# Tuning an antibody against a DinB-like protein

The target is a DinB-like domain-containing protein from Bacillales. The site is mostly helical, bordered by loops and strands, and mixes histidines, glutamines and charged side chains with a few hydrophobic ones.

Target sequence: MSHTKIDIRHYLAIYEQLKQAIEGLTEDELRWKEAPEKWSVTEVLSHLADHNLVVSFRIREILSGSTARLPGFSQDAWVSNTKANEGSVAEILRVYQALLSYNSELFGRLSEDDWQKSGVQVNGKTVRLADVVQAFIDHVQLHLAQIDRIKQALAEDK

Starting antibody variable domains: VH: QVQLVQSGAEVKKPGASVKVSCKASGYTYTNDYFHWVRQAPGQGLEWMGRINVDFGVAKYAPRLQDRVTMTRDTSTSTVYMELSSLRSEDTAVYYCARGRYILLAYWGQGTTVTVSS VL: DVVMTQSPLSLPVTLGQPASISCKSSQSLENPDGDVWLNWFQQRPGQSPRRLIYEVEYRASGVPDRFSGSGSGTDFTLKISRVEAEDVGVYYCMQSTYSPLTFGQGTRLEIK

All structures and binding effects here are computed, not measured. Numbering runs sequentially along each chain, and each variant is built on and compared with the current lead, the best design so far.

## Heavy-chain arginine 100 to lysine

Is this variant worth synthesizing for tighter binding? Likely yes: it is predicted to bind far better and becomes the current lead.

Arg100, in the third heavy-chain loop, lies against target Gln141, Leu144 and Ala145 and forms a salt bridge with Asp148. Lysine keeps the charge but only grazes target Gln141 and Leu142, and heavy-chain Arg50 loses its bridge to target Asp138. These thinner contacts do not explain the gain.

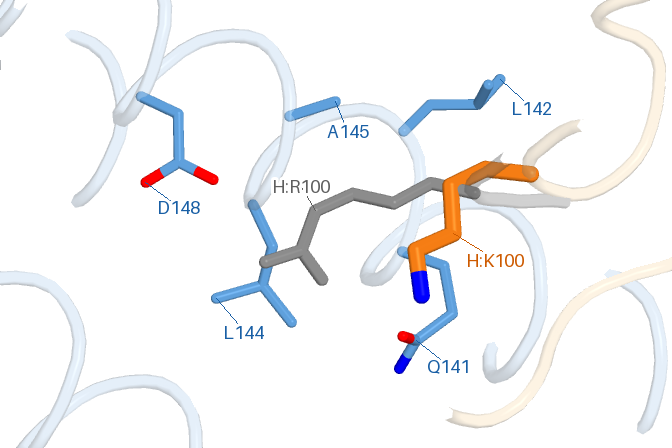
Heavy-chain arginine 100 (gray) to lysine (orange), with target Gln141, Leu142, Leu144, Ala145 and Asp148 in blue. Only one of the repeated predictions is pictured each time, with dashes for its possible hydrogen bonds; a bond that most other predictions lack is treated as absent in the text.

## Light-chain asparagine 31 to aspartate

Does this swap improve binding, or is it a liability? It is a large predicted liability and is dropped.

Neither side chain, in the first light-chain loop, holds a target contact. Nearby, light-chain Pro32 loses target Val122 and light-chain Gly34 loses target Gln75, although light-chain Asp35 gains a hydrogen bond to target His139. The extra charge may disturb an already acidic loop.

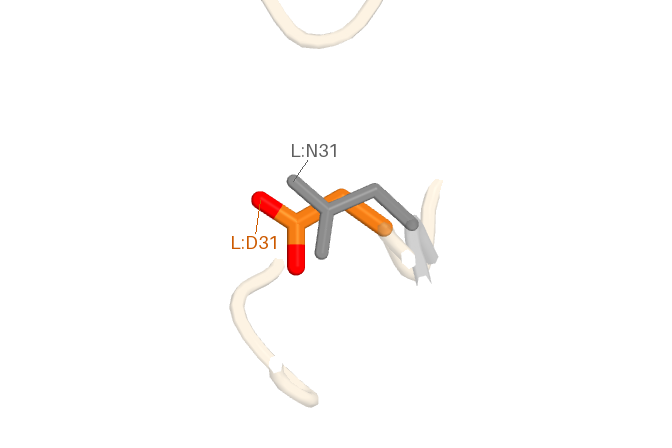
Light-chain asparagine 31 to aspartate, with no target residue close enough to draw.

## Heavy-chain tyrosine 33 to valine

How does this swap change affinity? Predicted affinity falls sharply, so tyrosine stays.

Tyr33, in the first heavy-chain loop, rests against target Asp138 and hydrogen-bonds to it. Valine lacks both the reach and the hydroxyl, a plausible cause, but the variant cannot be placed reliably on the target.

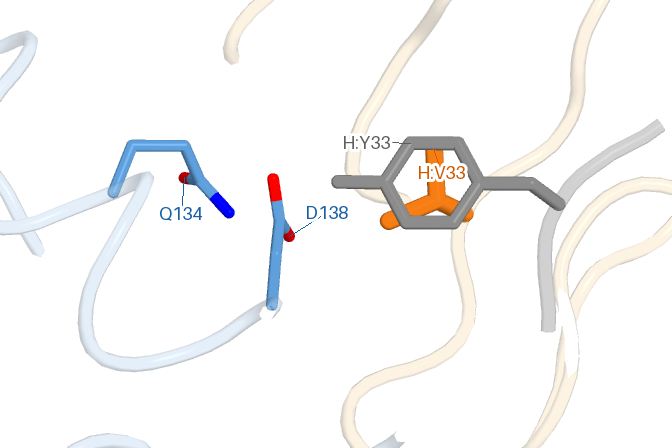
Heavy-chain tyrosine 33 to valine, beside target Gln134 and Asp138.

## Light-chain aspartate 35 to tyrosine

Is this variant worth making? No, it is expected to bind far worse and is set aside.

Light-chain Asp35 hydrogen-bonds to target Gln75. Tyrosine instead meets target Lys38 and Gln146, with the antibody docked differently. The bulky ring may not fit where the small acid sits.

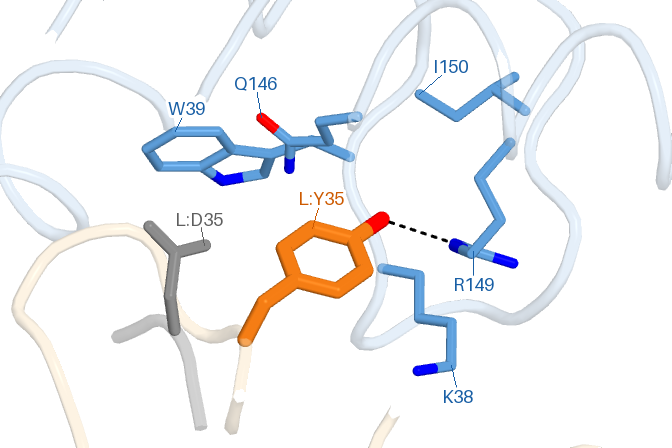
Light-chain aspartate 35 to tyrosine near target Lys38, Gln146 and Arg149, with the old binder overlaid on the new pose.

## Heavy-chain tyrosine 33 to arginine; light-chain tyrosine 98 to threonine

Do these swaps help or hurt? They greatly hurt predicted binding, and neither is kept.

Heavy-chain Tyr33 bonds to target Asp138, while Tyr98, in the third light-chain loop, hydrogen-bonds to target Asn123 and leans on Lys125. Arginine might seem a natural partner for aspartate, yet no dependable pose emerges. As with valine, losing the heavy-chain ring may contribute.

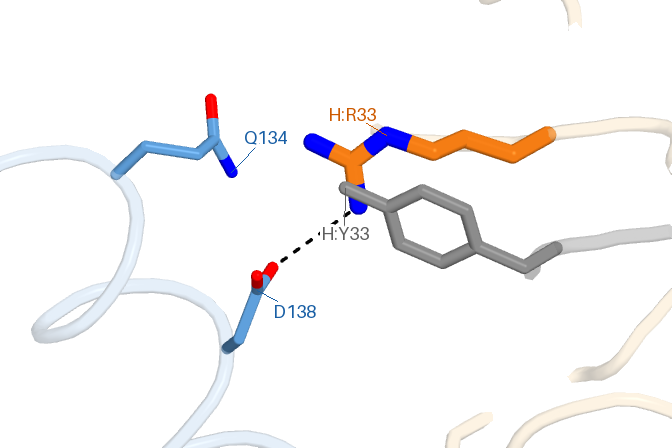
Heavy-chain tyrosine 33 to arginine, beside target Gln134 and Asp138.

## Heavy-chain lysine 100 to tyrosine; light-chain glycine 34 to tyrosine

What happens to affinity with this pair? It is predicted to drop steeply, so the current lead stands.

Heavy-chain Lys100 only brushes target Gln141 and Leu142, and the light-chain Gly34 backbone hydrogen-bonds to target Gln75. With both rings added, the docking is too uncertain to assign contacts or blame.

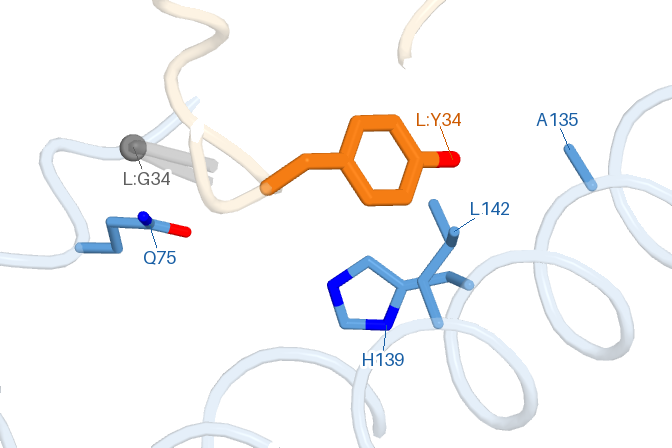
Light-chain glycine 34 to tyrosine near target Gln75, His139 and Leu142, with the old binder overlaid on the new pose.

## Light-chain glycine 34 to valine and tyrosine 98 to asparagine

Does this variant merit synthesis? No, its modelled binding is weaker, and both swaps are dropped.

Light-chain Val34 trades glycine's bond to target Gln75 for contact with His139 and Leu142. Light-chain Asn98 loses tyrosine's hold on target Asn123 and Lys125. The antibody shifts, breaking the bond from heavy-chain Tyr33 to target Asp138. Either swap could be responsible.

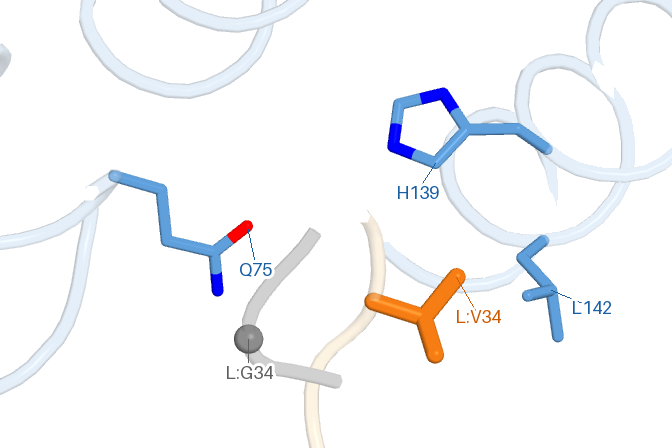
Light-chain glycine 34 to valine near target Gln75, His139 and Leu142, with the old binder overlaid on the new pose.

## Light-chain glycine 34 to aspartate

Is this swap an improvement or a liability? It is a predicted liability, so glycine stays.

Aspartate touches target Gln75 without glycine's backbone hydrogen bond. The pose shifts, and despite some new contacts, light-chain Pro32 loses its backbone bond to target Phe73. Every variant replacing this glycine fares worse, suggesting that the loop needs its small size or flexibility.

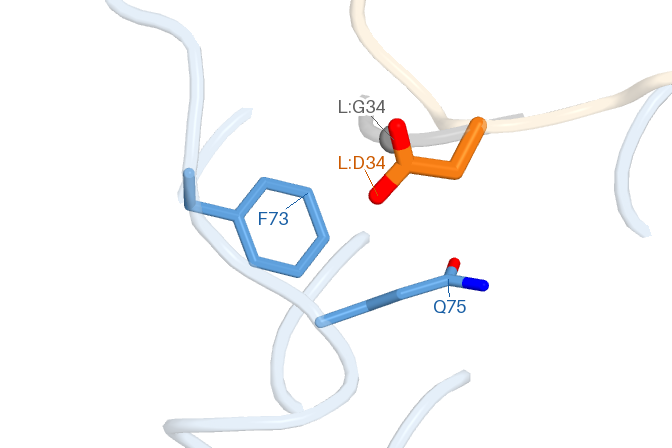
Light-chain glycine 34 to aspartate, beside target Phe73 and Gln75.

## Heavy-chain isoleucine 102 to leucine; light-chain glutamate 57 to aspartate

How do these swaps affect affinity? They raise predicted affinity greatly, and this variant becomes the current lead.

Heavy-chain Ile102 touches only target Leu142, whereas leucine, branching farther from the backbone, also reaches Asp138 and Gln141. In the second light-chain loop, Glu57 has no steady partner, but aspartate forms a salt bridge with target Lys38. As the pose shifts, heavy-chain Arg50 regains target Asp138, and heavy-chain Tyr33 exchanges its bond there for packing against target Gln141. Shape and charge pairing may both help, but their effects cannot be separated.

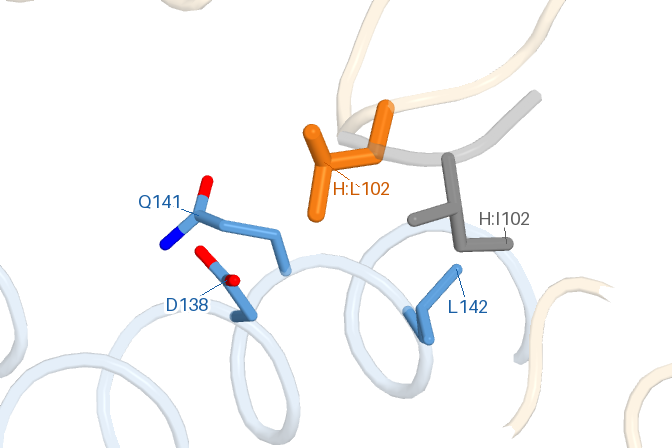
Heavy-chain isoleucine 102 to leucine near target Asp138, Gln141 and Leu142, with the old binder overlaid on the new pose.

## Heavy-chain asparagine 52 to aspartate; light-chain tyrosine 98 to glutamate and leucine 101 to tyrosine

Is this combination worth synthesizing? No, it is predicted to bind far worse and is discarded.

Glancing contacts become specific ones: heavy-chain Asp52 hydrogen-bonds to target His10, and light-chain Glu98 pairs with target Lys125. Light-chain position 101 has no steady contact either way. However, heavy-chain Lys59 loses its salt bridge to target Asp138, heavy-chain Leu102 leaves target Leu142, and light-chain Glu55 leaves target Gln146. These losses may outweigh the new bonds.

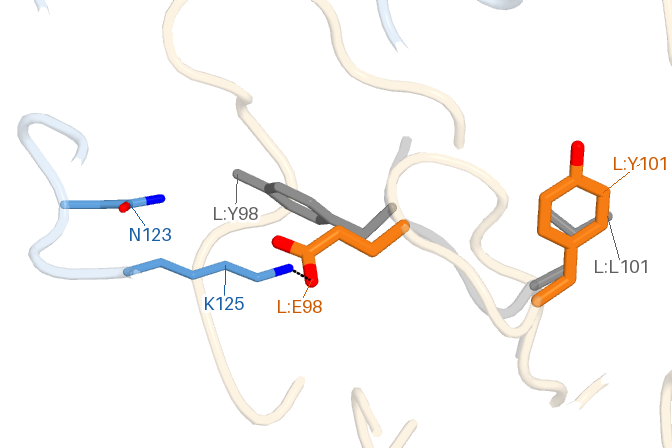
Light-chain tyrosine 98 to glutamate and leucine 101 to tyrosine, with target Asn123 and Lys125.

## Light-chain leucine 29 to serine, glutamate 30 to aspartate and serine 96 to methionine

Do these swaps improve binding or weaken it? They improve predicted binding, and all three enter the current lead.

Locally, little changes. Light-chain position 29 still lacks a partner, position 30 begins to graze target Val122 and Asn123, and light-chain position 96 still skims target Leu142. The benefit may be indirect: heavy-chain Lys100 gains a salt bridge to target Asp148, and the light-chain Pro32 backbone bonds to target Arg58, although hydrogen bonds to target Gln75 and His143 disappear.

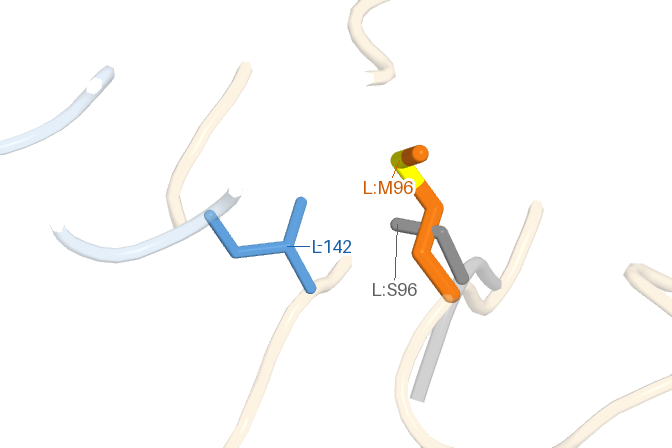
Light-chain serine 96 to methionine, beside target Leu142.

## Heavy-chain phenylalanine 55 to leucine and tyrosine 101 to alanine; light-chain aspartate 35 to glutamate

How does this set change affinity? It lowers computed affinity and is not kept.

Heavy-chain Leu55 retains target Arg9 and His10, adding a backbone bond to Arg9, but loses Asp7. Heavy-chain Ala101 retains target Gln141 and Ala145 but loses Leu144. Light-chain Glu35 extends aspartate's hydrogen bonding from target His139 to His47 and His143 as well. Removing two aromatic rings may cost more than these bonds repay.

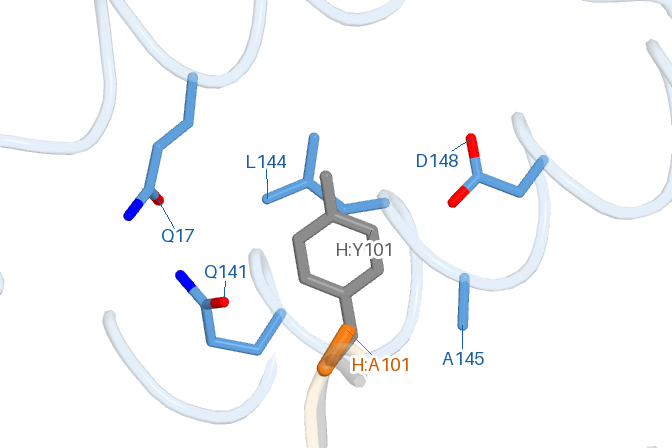
Heavy-chain tyrosine 101 to alanine, near target Gln141, Leu144 and Ala145.

## Heavy-chain valine 57 to isoleucine

Is this variant worth making for tighter binding? Probably not: predicted binding is about the same, so valine stays.

Both side chains, in the second heavy-chain loop, rest against target Asp7. The extra carbon finds no new partner.

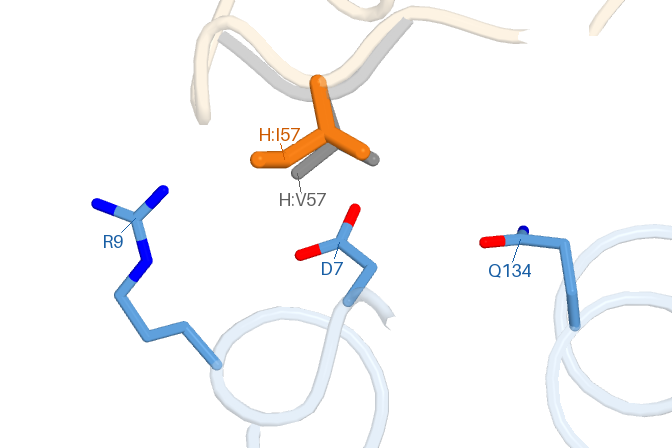
Heavy-chain valine 57 to isoleucine, near target Asp7, Arg9 and Gln134.

## Light-chain tyrosine 58 to glutamate and tyrosine 98 to arginine

Is this pair a gain or a liability? Neither: it is roughly neutral in the prediction, and both tyrosines stay.

Light-chain Tyr58 hydrogen-bonds to target Glu34 and Arg149 and lies against Lys38. Glutamate forms salt bridges with both basic residues but sits near the acid. Light-chain Arg98 replaces a faint touch on target Asn123 with a positive charge near target Lys125. Attraction and repulsion may cancel.

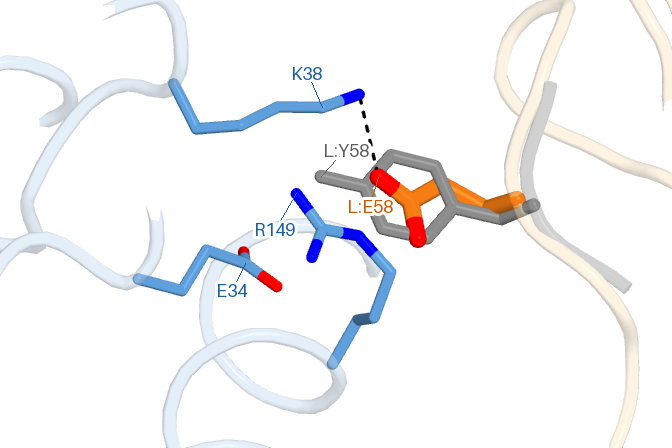
Light-chain tyrosine 58 to glutamate, among target Glu34, Lys38 and Arg149.

## Heavy-chain tyrosine 101 to tryptophan; light-chain aspartate 57 to serine and serine 99 to threonine

What do these swaps do to affinity? They are predicted to lower it, so the current lead stands.

Tryptophan keeps tyrosine's contacts and adds target Gln17 and a hydrogen bond to Asp148, but heavy-chain Lys100 loses its bridge to that aspartate. Light-chain Ser57 gives up the bridge to target Lys38, and light-chain Thr99 loses a faint contact with target Lys125. The missing charge pairs may explain the decline.

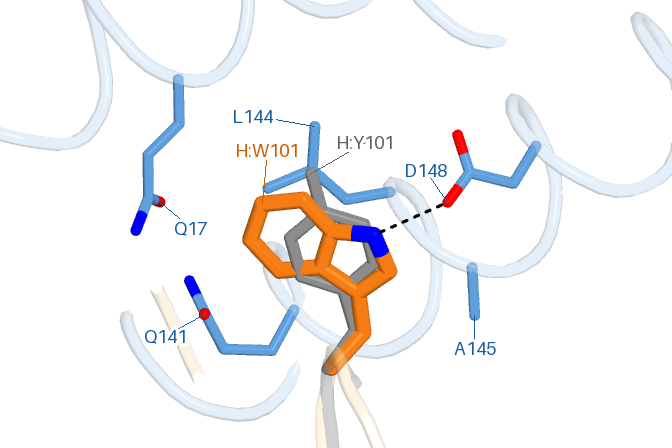
Heavy-chain tyrosine 101 to tryptophan, near target Gln17, Gln141, Leu144, Ala145 and Asp148.

## What this target wants from a binder

The best design is predicted to bind far better than the start. It carries heavy-chain Lys100 and Leu102 with light-chain Ser29, Asp30, Asp57 and Met96.

Final sequence: VH: QVQLVQSGAEVKKPGASVKVSCKASGYTYTNDYFHWVRQAPGQGLEWMGRINVDFGVAKYAPRLQDRVTMTRDTSTSTVYMELSSLRSEDTAVYYCARGKYLLLAYWGQGTTVTVSS VL: DVVMTQSPLSLPVTLGQPASISCKSSQSSDNPDGDVWLNWFQQRPGQSPRRLIYEVDYRASGVPDRFSGSGSGTDFTLKISRVEAEDVGVYYCMQMTYSPLTFGQGTRLEIK

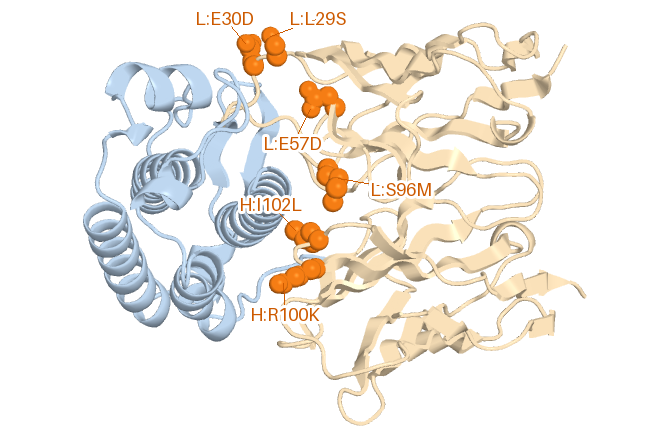
The final complex, with the target pale blue, the binder pale orange and the changed side chains as orange spheres.

On the heavy chain, the predictions favor aromatic and aliphatic side chains (Tyr33, Tyr101, Leu102, Leu103) against the target helix from Gln141 to Ala145, with heavy-chain Phe55 covering target Asp7, Arg9 and His10. Positive heavy-chain residues meet the target's acids: Arg50 and Lys59 at target Asp138, and Lys100 at target Asp148.

On the light chain, they favor acids facing basic or polar groups: Asp33 at target His51 and Arg58, Asp35 at target His139, Glu55 at target Arg149, and Asp57 at target Lys38. Light-chain Pro32 supplies backbone hydrogen bonds, while Trp37 and Tyr58 add aromatic packing.

They disfavor replacing heavy-chain Tyr33 or light-chain Gly34, and placing aspartate at light-chain position 31 or tyrosine at 35. New polar bonds alone are a poor guide, since several variants gain them while losing established contacts and are predicted to bind worse.